# Nanobody design against a clostridial NUDIX domain-containing protein

The target was a NUDIX domain-containing protein from Clostridia.

Target sequence: MVQVAFYDRAEDSVYKFAVIGAKKDGRWLLCRHGKRNTWECPGGHREAGERIEDTAKRELFEETGAETYVLHPVCAYSCMRNGGEASFGMLYFAQIESLGILPDYEIAEVKCFDELPKEREFWTYPDIQPYLIEKLDSFIEKGLAKE

Starting nanobody, numbered sequentially along the chain: QVQLQESGGGLVQAGGSLRLSCAASGNTSGIYLMGWYRQAPGKERELVASILRLGFAPYADSVKGRFTISRDNAKNTVYLQMNSLKPEDTAVYYCAASQNFFNVIIPGDEENYAYWGQGTQVTVSS

Here is the predicted structure of the unmutated complex.
């Protein structure tokens, strides 16, 4: 079983990855890896020398081709599998203004969704990212109603 | 102040179905998490299923494929459709709700929920 927990913030050095909930024109922007038939939020692991915000910006570009956007830090979160060690990530919300050409990396497709499917088989991370979306929805409703 | 009222419990034969309902009243704005817990005699209360505002719903492994949770946000009501019932499902079923989404552990932890119903008995005969 995977457990997800949310926190206000952690030290930058704690974050192993960044995940970005992205919207464009009021729709969720998700990406699909070329080796998969599932969808996920843009995101990925921190690389050497990056602050976690640098990771978020790099992954957002690499996985969507986003050129102009507003990036909001939302919260820290943790994932833990069956008594294993918790991994920490930083959750961002991005309001996308413009997209360029999708860079030729691992993402084969980027797509906008009005409503997100609830089926587990839609999601690359069915026990994690749906709950990140729920958190983002709460953040948008309370803090950024203009989104 | 949120009040939760369960309904739909009863006696059913093994293999049968029941549908539980829980209506929230009072200051219900901002309810983000609702769920069902159950407690069998002599056992600790356990999560059955929970559901978030957009409809994503974690289930306990023991009920996956047999139970379906749903919610009507306009009515502040959560439902539990229970199919293929077994004697082991016999318990008091409690509705629970939370208006807080910070420091929440998903799938549910009892500490996530500030409001609880009084419970409804479900009895599954063999």
């Amino acid at each position: 079983m995977v457990q997800v927990a949310f926190y206000d913030r952690a030290e930058d050095s704690v974050y192993k990855f960044a995940v970005i909930g992205a919207k464009k024109d009021g729709r969720w922007l998700l990406c699909r890896h070329g080796k998969r038939n599932t969808w996920e939020c843009p995101g990925g692991h921190r690389e050497a020398g990056e602050r976690i915000e640098d990771t978020a910006k790099r992954e957002l570009f690499e996985e969507t081709g986003a050129e102009t956007y507003v990036l909001h830090p939302v919260c820290a979160y943790s994932c833990m599998r069956n008594g294993g060690e918790a991994s920490f990530g930083m959750l961002y919300f991005a309001q996308i203004e413009s997209l360029g050409i999708l860079p030729d990396y691992e993402i084969a497709e980027v797509k906008c969704f009005d409503e997100l499917p609830k089926e587990r088989e839609f999601w690359t991370y069915p026990d994690i990212q749906p709950y990140l979306i729920e958190k983002l929805d709460s953040f948008i409703e309370k803090g950024l109603a203009k989104e | 102040q949120v009040q939760l009222q369960e309904s739909g419990g009863g006696l059913v034969q093994a293999g049968g179905s029941l549908r539980l309902s829980c209506a929230a009243s009072g200051n219900t704005s901002g309810i983000y998490l609702m769920g069902w817990y159950r407690q069998a005699p002599g056992k600790e209360r356990e999560l059955v299923a929970s559901i978030l505002r957009l409809g994503f719903a974690p289930y306990a492994d023991s009920v996956k494929g047999r139970f379906t949770i749903s919610r009507d946000n306009a009515k502040n009501t959560v439902y539990l459709q229970m199919n293929s019932l077994k004697p082991e499902d016999t318990a008091v079923y409690y509705c629970a709700a939370s208006q807080n989404f910070f420091n929440v552990i998903i799938p549910g932890d009892e500490e996530n929920y500030a409001y609880w119903g009084q419970g409804t008995q479900v009895t599954v005969s063999s």

All structures and binding effects here are computational predictions that experiments would have to confirm.

## 1. P58D and I106S

In the nanobody's CDR2, Pro58 rested against target Tyr131. In CDR3, Ile106 touched the same tyrosine and made a backbone hydrogen bond with target Val4.

Predicted affinity was higher, and this variant became the parent sequence. Asp58 formed a salt bridge with target Arg120, while Ser106 only grazed target Met1 and Gln3. CDR2 traded several contacts, with Phe56 leaving target Tyr131 for Ile133. The new charge pair is a plausible source of the gain, although neither mutation was tested alone.

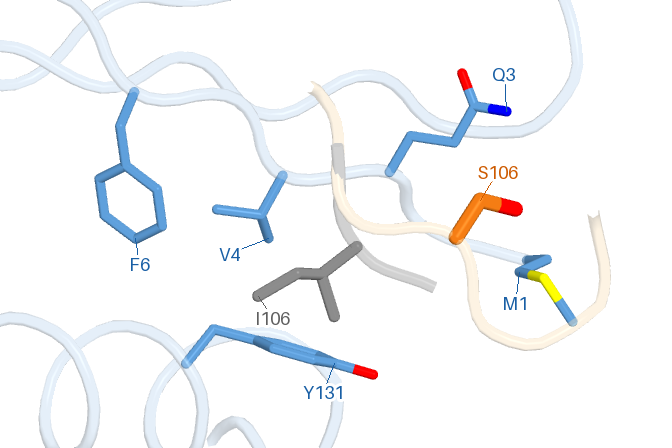
I106S near target Met1, Gln3, Val4, Phe6 and Tyr131, with the old side chain gray, the new one orange and target residues blue. In every panel, a dashed line is a polar contact in that particular model; the description keeps to bonds found in a majority of the models.

## 2. R53S and N103G

Arg53 in CDR2 formed salt bridges with target Glu134 and Asp137, and Asn103 in CDR3 barely reached target Val4.

Predicted affinity was essentially unchanged, so the parent sequence stayed. Ser53 hydrogen-bonded to Glu134 but could not form salt bridges. Gly103 made a backbone hydrogen bond with target Phe6, and nanobody Phe101 and Phe102 gained contacts with target Lys135 and Tyr7, respectively. A gain in CDR3 may have offset a loss in CDR2.

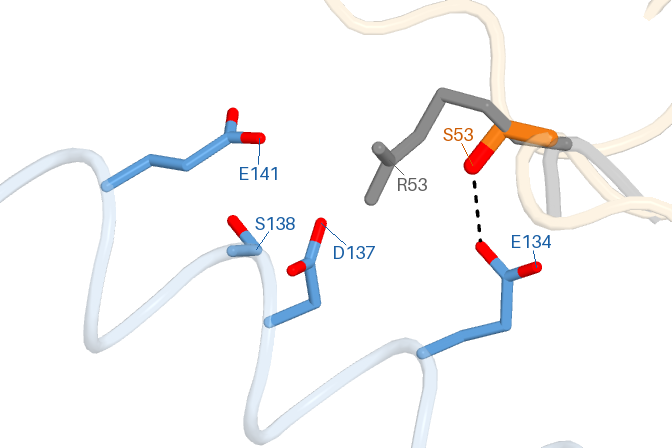
R53S with target Glu134, Asp137, Ser138 and Glu141.

## 3. L54F and G55V

Leu54 in CDR2 lay against Ile133, Glu134 and Asp137 on a target helix. Its neighbor Gly55 lightly touched target Lys118 and Glu134.

The calculation strongly disfavored the pair and gave no reliable binding pose. Both replacements add bulk, which may have crowded the loop against the helix.

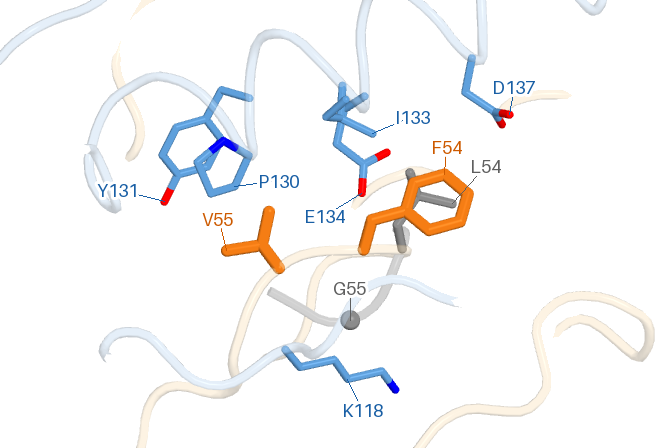
L54F and G55V near target Lys118, Pro130, Ile133, Glu134 and Asp137.

## 4. G55Y and S106K

Both original residues made only marginal contact, Gly55 with target Lys118 and Glu134, and Ser106 with target Met1 and Gln3.

This variant had much lower predicted affinity. Tyr55 packed against Lys118, and Lys106 against Met1 and Gln3. However, nanobody Leu52 lost target Pro130, Phe56 lost target Ile133, and the Asp58 salt bridge broke. The new contacts apparently came at the expense of more valuable ones in CDR2.

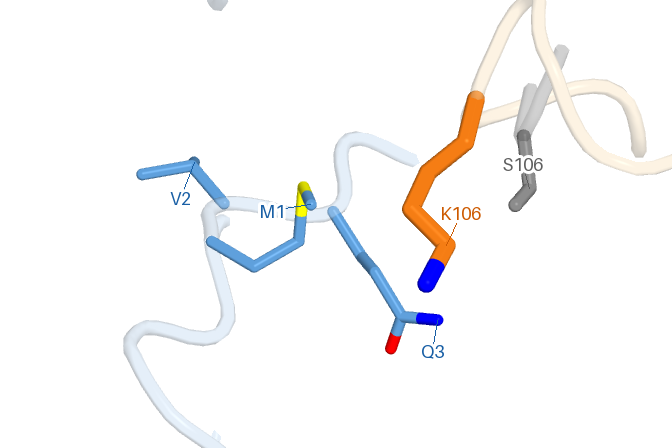
S106K with target Met1, Val2 and Gln3.

## 5. R53K and S106Y

Arg53 paired with target Glu134 and Asp137, while Ser106 skimmed the target's N-terminus.

Predicted affinity was lower. Lys53 bridged to target Glu141 instead, Tyr106 lay against target Gln3, and Asp58 lost its bridge to target Arg120. Lysine keeps the positive charge but lacks arginine's broad guanidinium group, so it may have engaged the acidic helix less well. The tyrosine could also have contributed.

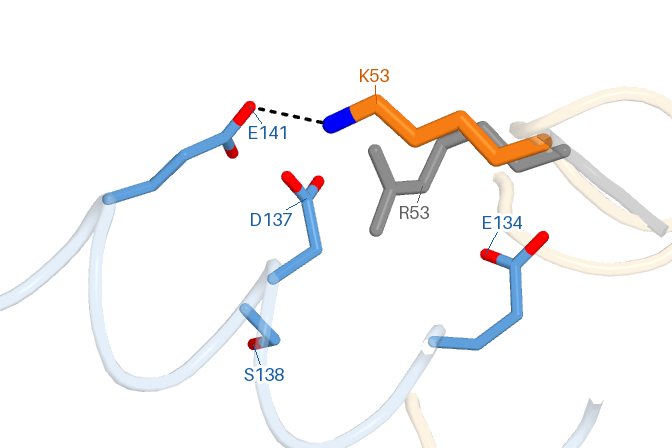
R53K with target Glu134, Asp137, Ser138 and Glu141.

## 6. L54N and F102L

Leu54 covered target Ile133, Glu134 and Asp137. Phe102 in CDR3 brushed target Phe6 and Lys135.

The calculation disfavored this variant. Asn54 hydrogen-bonded to the backbone of target Pro130 but gave up leucine's packing, and Leu102 barely met Phe6. Nanobody Arg53 also lost target Asp137, and Phe56 lost Ile133. A polar bond was probably poor compensation for nonpolar contact with the helix.

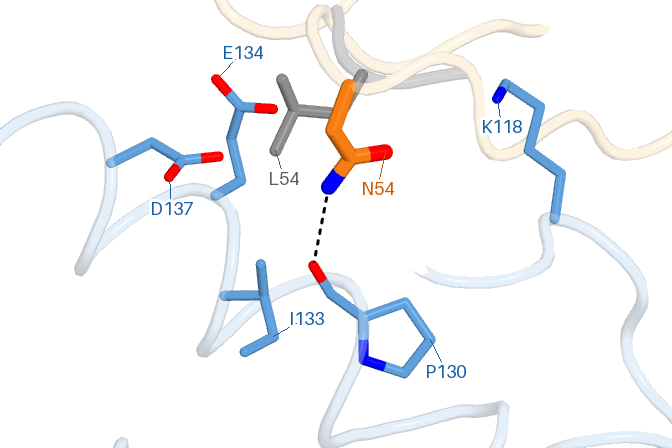
L54N with target Lys118, Pro130, Ile133, Glu134 and Asp137.

## 7. F56G and N103M

Phe56 in CDR2 sat among target Lys118, Trp123, Pro130 and Ile133. Asn103 was only just in contact with target Val4.

Predicted affinity was far lower, and the complex could not be modelled with confidence. Removing the ring would leave a largely hydrophobic pocket empty, a likely explanation, though Met103 may have added to the loss.

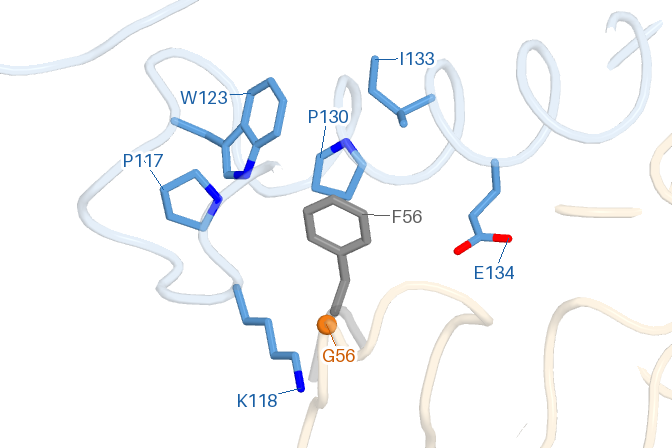
F56G with target Pro117, Lys118, Trp123, Pro130, Ile133 and Glu134.

## 8. R53S and F56M

Arg53 supplied salt bridges to target Glu134 and Asp137, and Phe56 filled the pocket beside target Trp123.

The pair was heavily disfavored by the calculation. Ser53 again hydrogen-bonded to Glu134. Met56 touched target Lys118, Arg120 and Pro130 but missed Trp123 and Ile133. R53S had been tolerated alongside N103G in variant 2, so suspicion falls mainly on methionine, a flexible substitute for a flat ring.

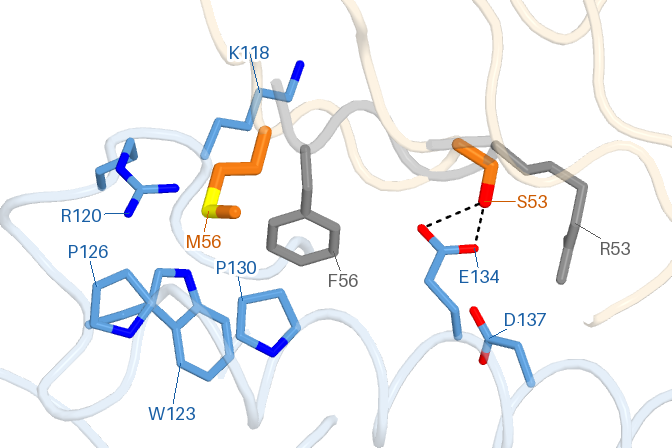
F56M and R53S near target Lys118, Arg120, Trp123, Pro130, Glu134 and Asp137.

## 9. L54V and F56D

Leu54 and Phe56 both touched target Ile133, with the leucine extending to Asp137 and the phenylalanine to Trp123.

Predicted affinity was much lower, with no dependable pose. Valine shortens one nonpolar side chain, and aspartate would bring a charge into the other's hydrophobic site. Either could have undermined the packing of CDR2.

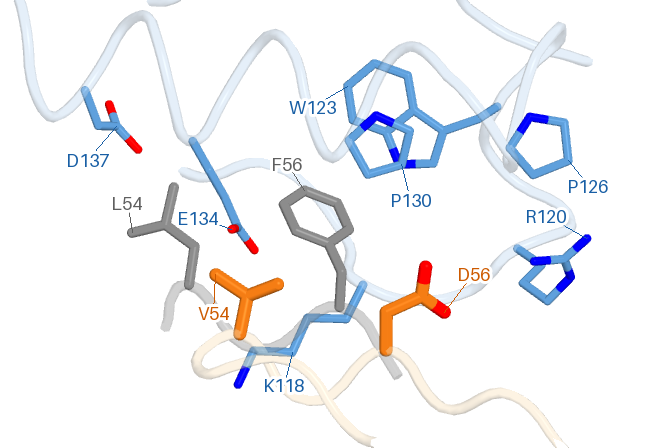
L54V and F56D near target Lys118, Arg120, Trp123, Pro130, Glu134 and Asp137.

## 10. A57I and I105D

Ala57 in CDR2 grazed target Arg120. Ile105 in CDR3 made a backbone hydrogen bond with target Val4 and packed against target Phe6 and Tyr131.

The calculation strongly disfavored this variant and left its placement uncertain. Burying aspartate against two aromatic rings would probably be costly, although the larger Ile57 might also have interfered near Arg120.

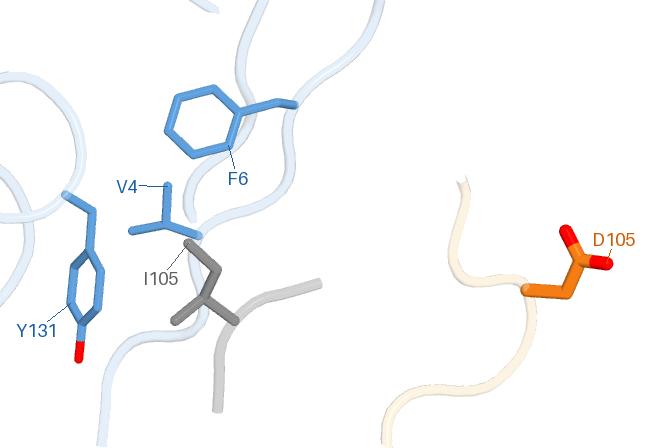
I105D, laid onto the parent sequence's pose, with target Val4, Phe6 and Tyr131.

## 11. F56V and F101Y

Phe56 occupied the pocket beside target Trp123, while Phe101 in CDR3 lay along target Glu134, Lys135 and Ser138.

These mutations left predicted affinity far lower. Val56 kept target Lys118 and Pro130 but, like methionine, missed Trp123 and Ile133. Tyr101 touched target Lys142 in place of its former partners, and nanobody Arg53 and Leu54 both lost target Asp137. Valine was probably too small for the pocket, and the added hydroxyl may have displaced the ring at 101.

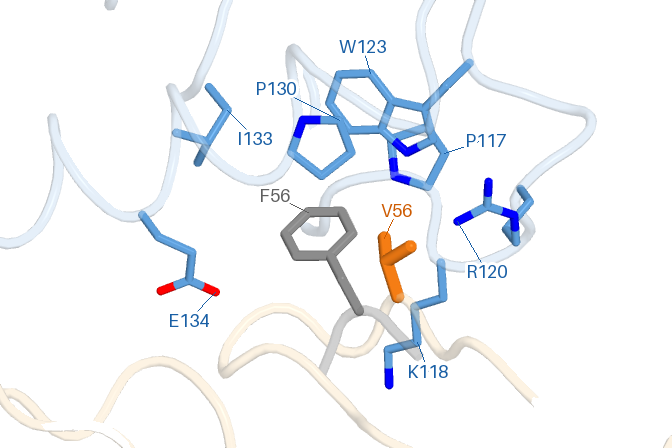
F56V with target Lys118, Trp123, Pro130, Ile133 and nearby residues.

## 12. R53N and G55Y

Arg53 bridged to target Glu134 and Asp137, and Gly55 sat at the edge of contact with target Lys118 and Glu134.

This combination was strongly disfavored, and the calculation found no convincing pose. Asparagine removes the charge facing the acidic helix, while tyrosine may again have been too large for glycine's place in the loop.

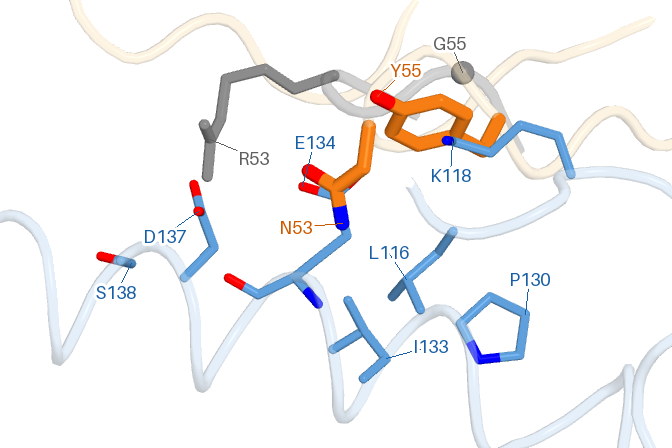
R53N and G55Y, laid onto the parent sequence's pose, near target Lys118, Ile133, Glu134 and Asp137.

## 13. L52F and R53K

Leu52 in CDR2 nestled against target Pro130, Tyr131 and Glu134, next to the salt bridges made by Arg53.

Predicted affinity was lower than for the parent sequence. Phe52 kept Tyr131 and Glu134 but lost Pro130. As in variant 5, Lys53 paired with target Glu141 and the Asp58 salt bridge disappeared. That repetition suggests lysine altered how CDR2 sat, though the larger Phe52 could have done so too.

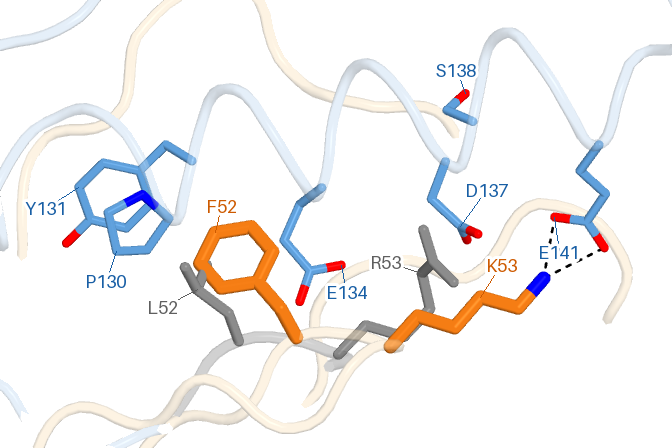
R53K and L52F with target Pro130, Tyr131, Glu134, Asp137, Ser138 and Glu141.

## 14. L52F and G55L

Leu52 packed on target Pro130, Tyr131 and Glu134, whereas Gly55 scarcely touched target Lys118 and Glu134.

The variant had far lower predicted affinity. The nanobody shifted on the target, Phe52 again missed Pro130, and Leu55 added no substantial contact. Arg53 lost target Glu134, Phe56 lost Ile133 and Asp58 lost Arg120. Extra bulk probably unseated the loop, and the larger penalty than in variant 13 points tentatively to position 55.

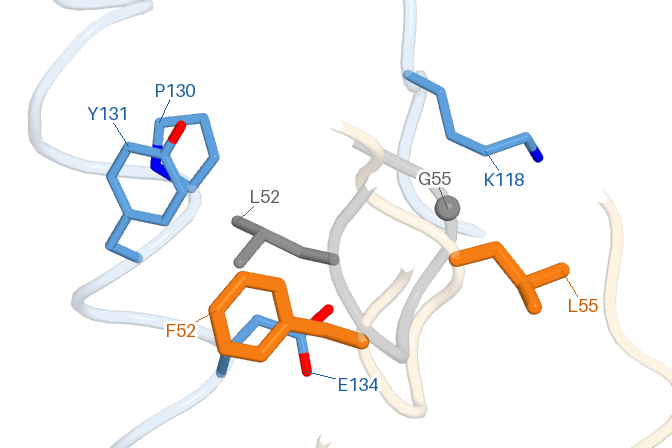
L52F and G55L with target Lys118, Pro130, Tyr131 and Glu134.

## 15. G55W and F56V

Gly55 lay near target Lys118 and Glu134, beside the Phe56 ring that reached target Trp123 and Ile133.

The calculation strongly disfavored the pair, producing no trustworthy pose. A large aromatic at 55 apparently could not stand in for the one removed at 56. The loop may also depend on backbone angles that glycine adopts most easily.

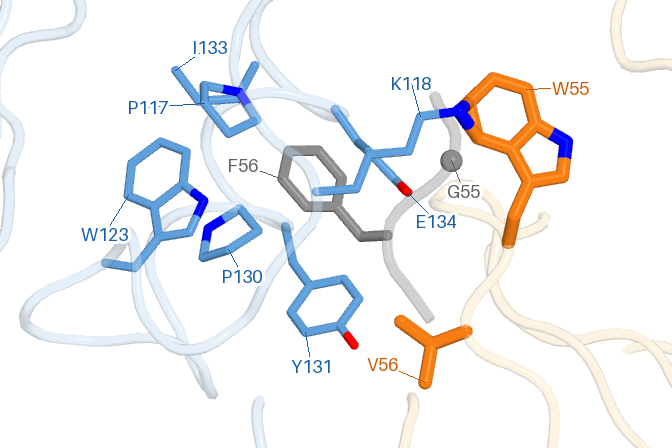
G55W and F56V near target Lys118, Trp123, Pro130, Ile133 and Glu134.

## 16. N103G and N112T

Both positions are in CDR3, where Asn103 barely touched target Val4 and Asn112 had no steady target contact.

Predicted affinity was higher, making this the new parent sequence. Gly103 formed a backbone hydrogen bond with target Phe6. Nanobody Phe101 gained Phe6 and a backbone hydrogen bond to target Lys135, and Phe102 packed on target Tyr7, although Arg53 lost its salt bridge to Glu134.

Much the same CDR3 contacts appeared in variant 2, suggesting that glycine let the loop settle along the target's strand. Thr112 made no steady contact, so any contribution from it is unexplained.

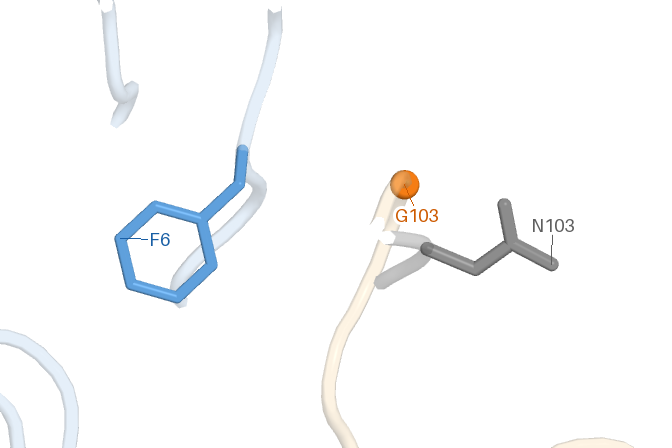
N103G with target Phe6.

## 17. L52S and F101E

In the new parent sequence, Leu52 touched target Pro130, Tyr131 and Glu134, and Phe101 packed against target Phe6, Glu134 and Lys135.

Predicted affinity was much lower. Ser52 hydrogen-bonded to Glu134 but lost Pro130 and Tyr131. Glu101 formed a salt bridge with target Lys142 but gave up the ring's packing. As in variant 6, new polar bonds seemingly failed to replace buried nonpolar surface.

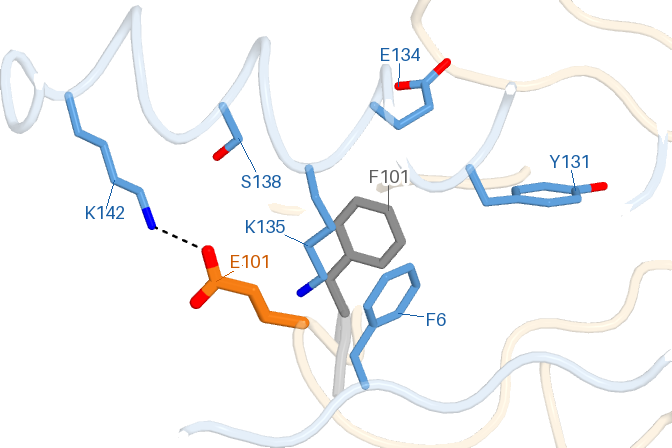
F101E with target Phe6, Tyr131, Glu134, Lys135, Ser138 and Lys142.

## The final design and what the predictions favor

Variant 16 was the best overall, carrying P58D, I106S, N103G and N112T. Its predicted affinity was far higher than that of the starting nanobody, and its interface was modelled with confidence.

Final sequence: QVQLQESGGGLVQAGGSLRLSCAASGNTSGIYLMGWYRQAPGKERELVASILRLGFADYADSVKGRFTISRDNAKNTVYLQMNSLKPEDTAVYYCAASQNFFGVISPGDEETYAYWGQGTQVTVSS

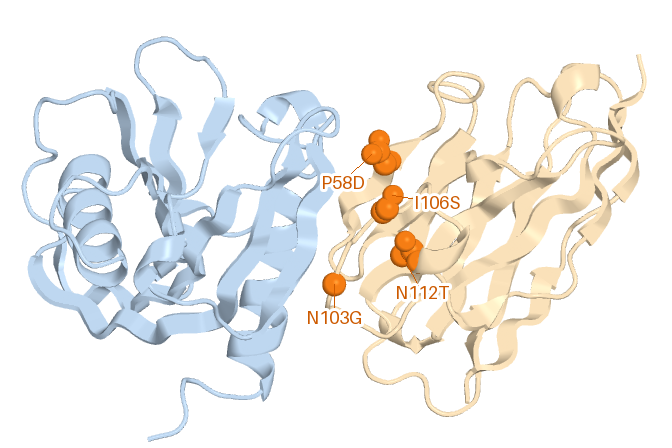
The final complex, with the target pale blue, the nanobody pale orange and side chains that differ from the start as orange spheres.

Mutations were always paired, so preferences at single positions are inferences. In CDR2, the predictions favor leucines at 52 and 54 against the target helix spanning Pro130 to Asp137, glycine at 55, and phenylalanine at 56 in the pocket formed by target Lys118, Trp123, Pro130 and Ile133. Complementary charges flank this core, with Arg53 facing target Asp137 and Glu141, and Asp58 facing target Arg120.

In CDR3, they favor backbone hydrogen bonds from Gly103 and Ile105 to target Phe6 and Val4. Nonpolar side chains support that pairing, with Phe101 on target Phe6 and Lys135, Phe102 on Tyr7 and Asp8, and Ile105 on Phe6 and Tyr131. A small serine was sufficient at 106.

The calculations argue most consistently against adding a side chain at 55 or replacing the ring at 56. They also discourage extra bulk at 52, lysine at 53, and polar or charged residues at 52, 54, 101 and 105, even where these offer a new hydrogen bond or salt bridge.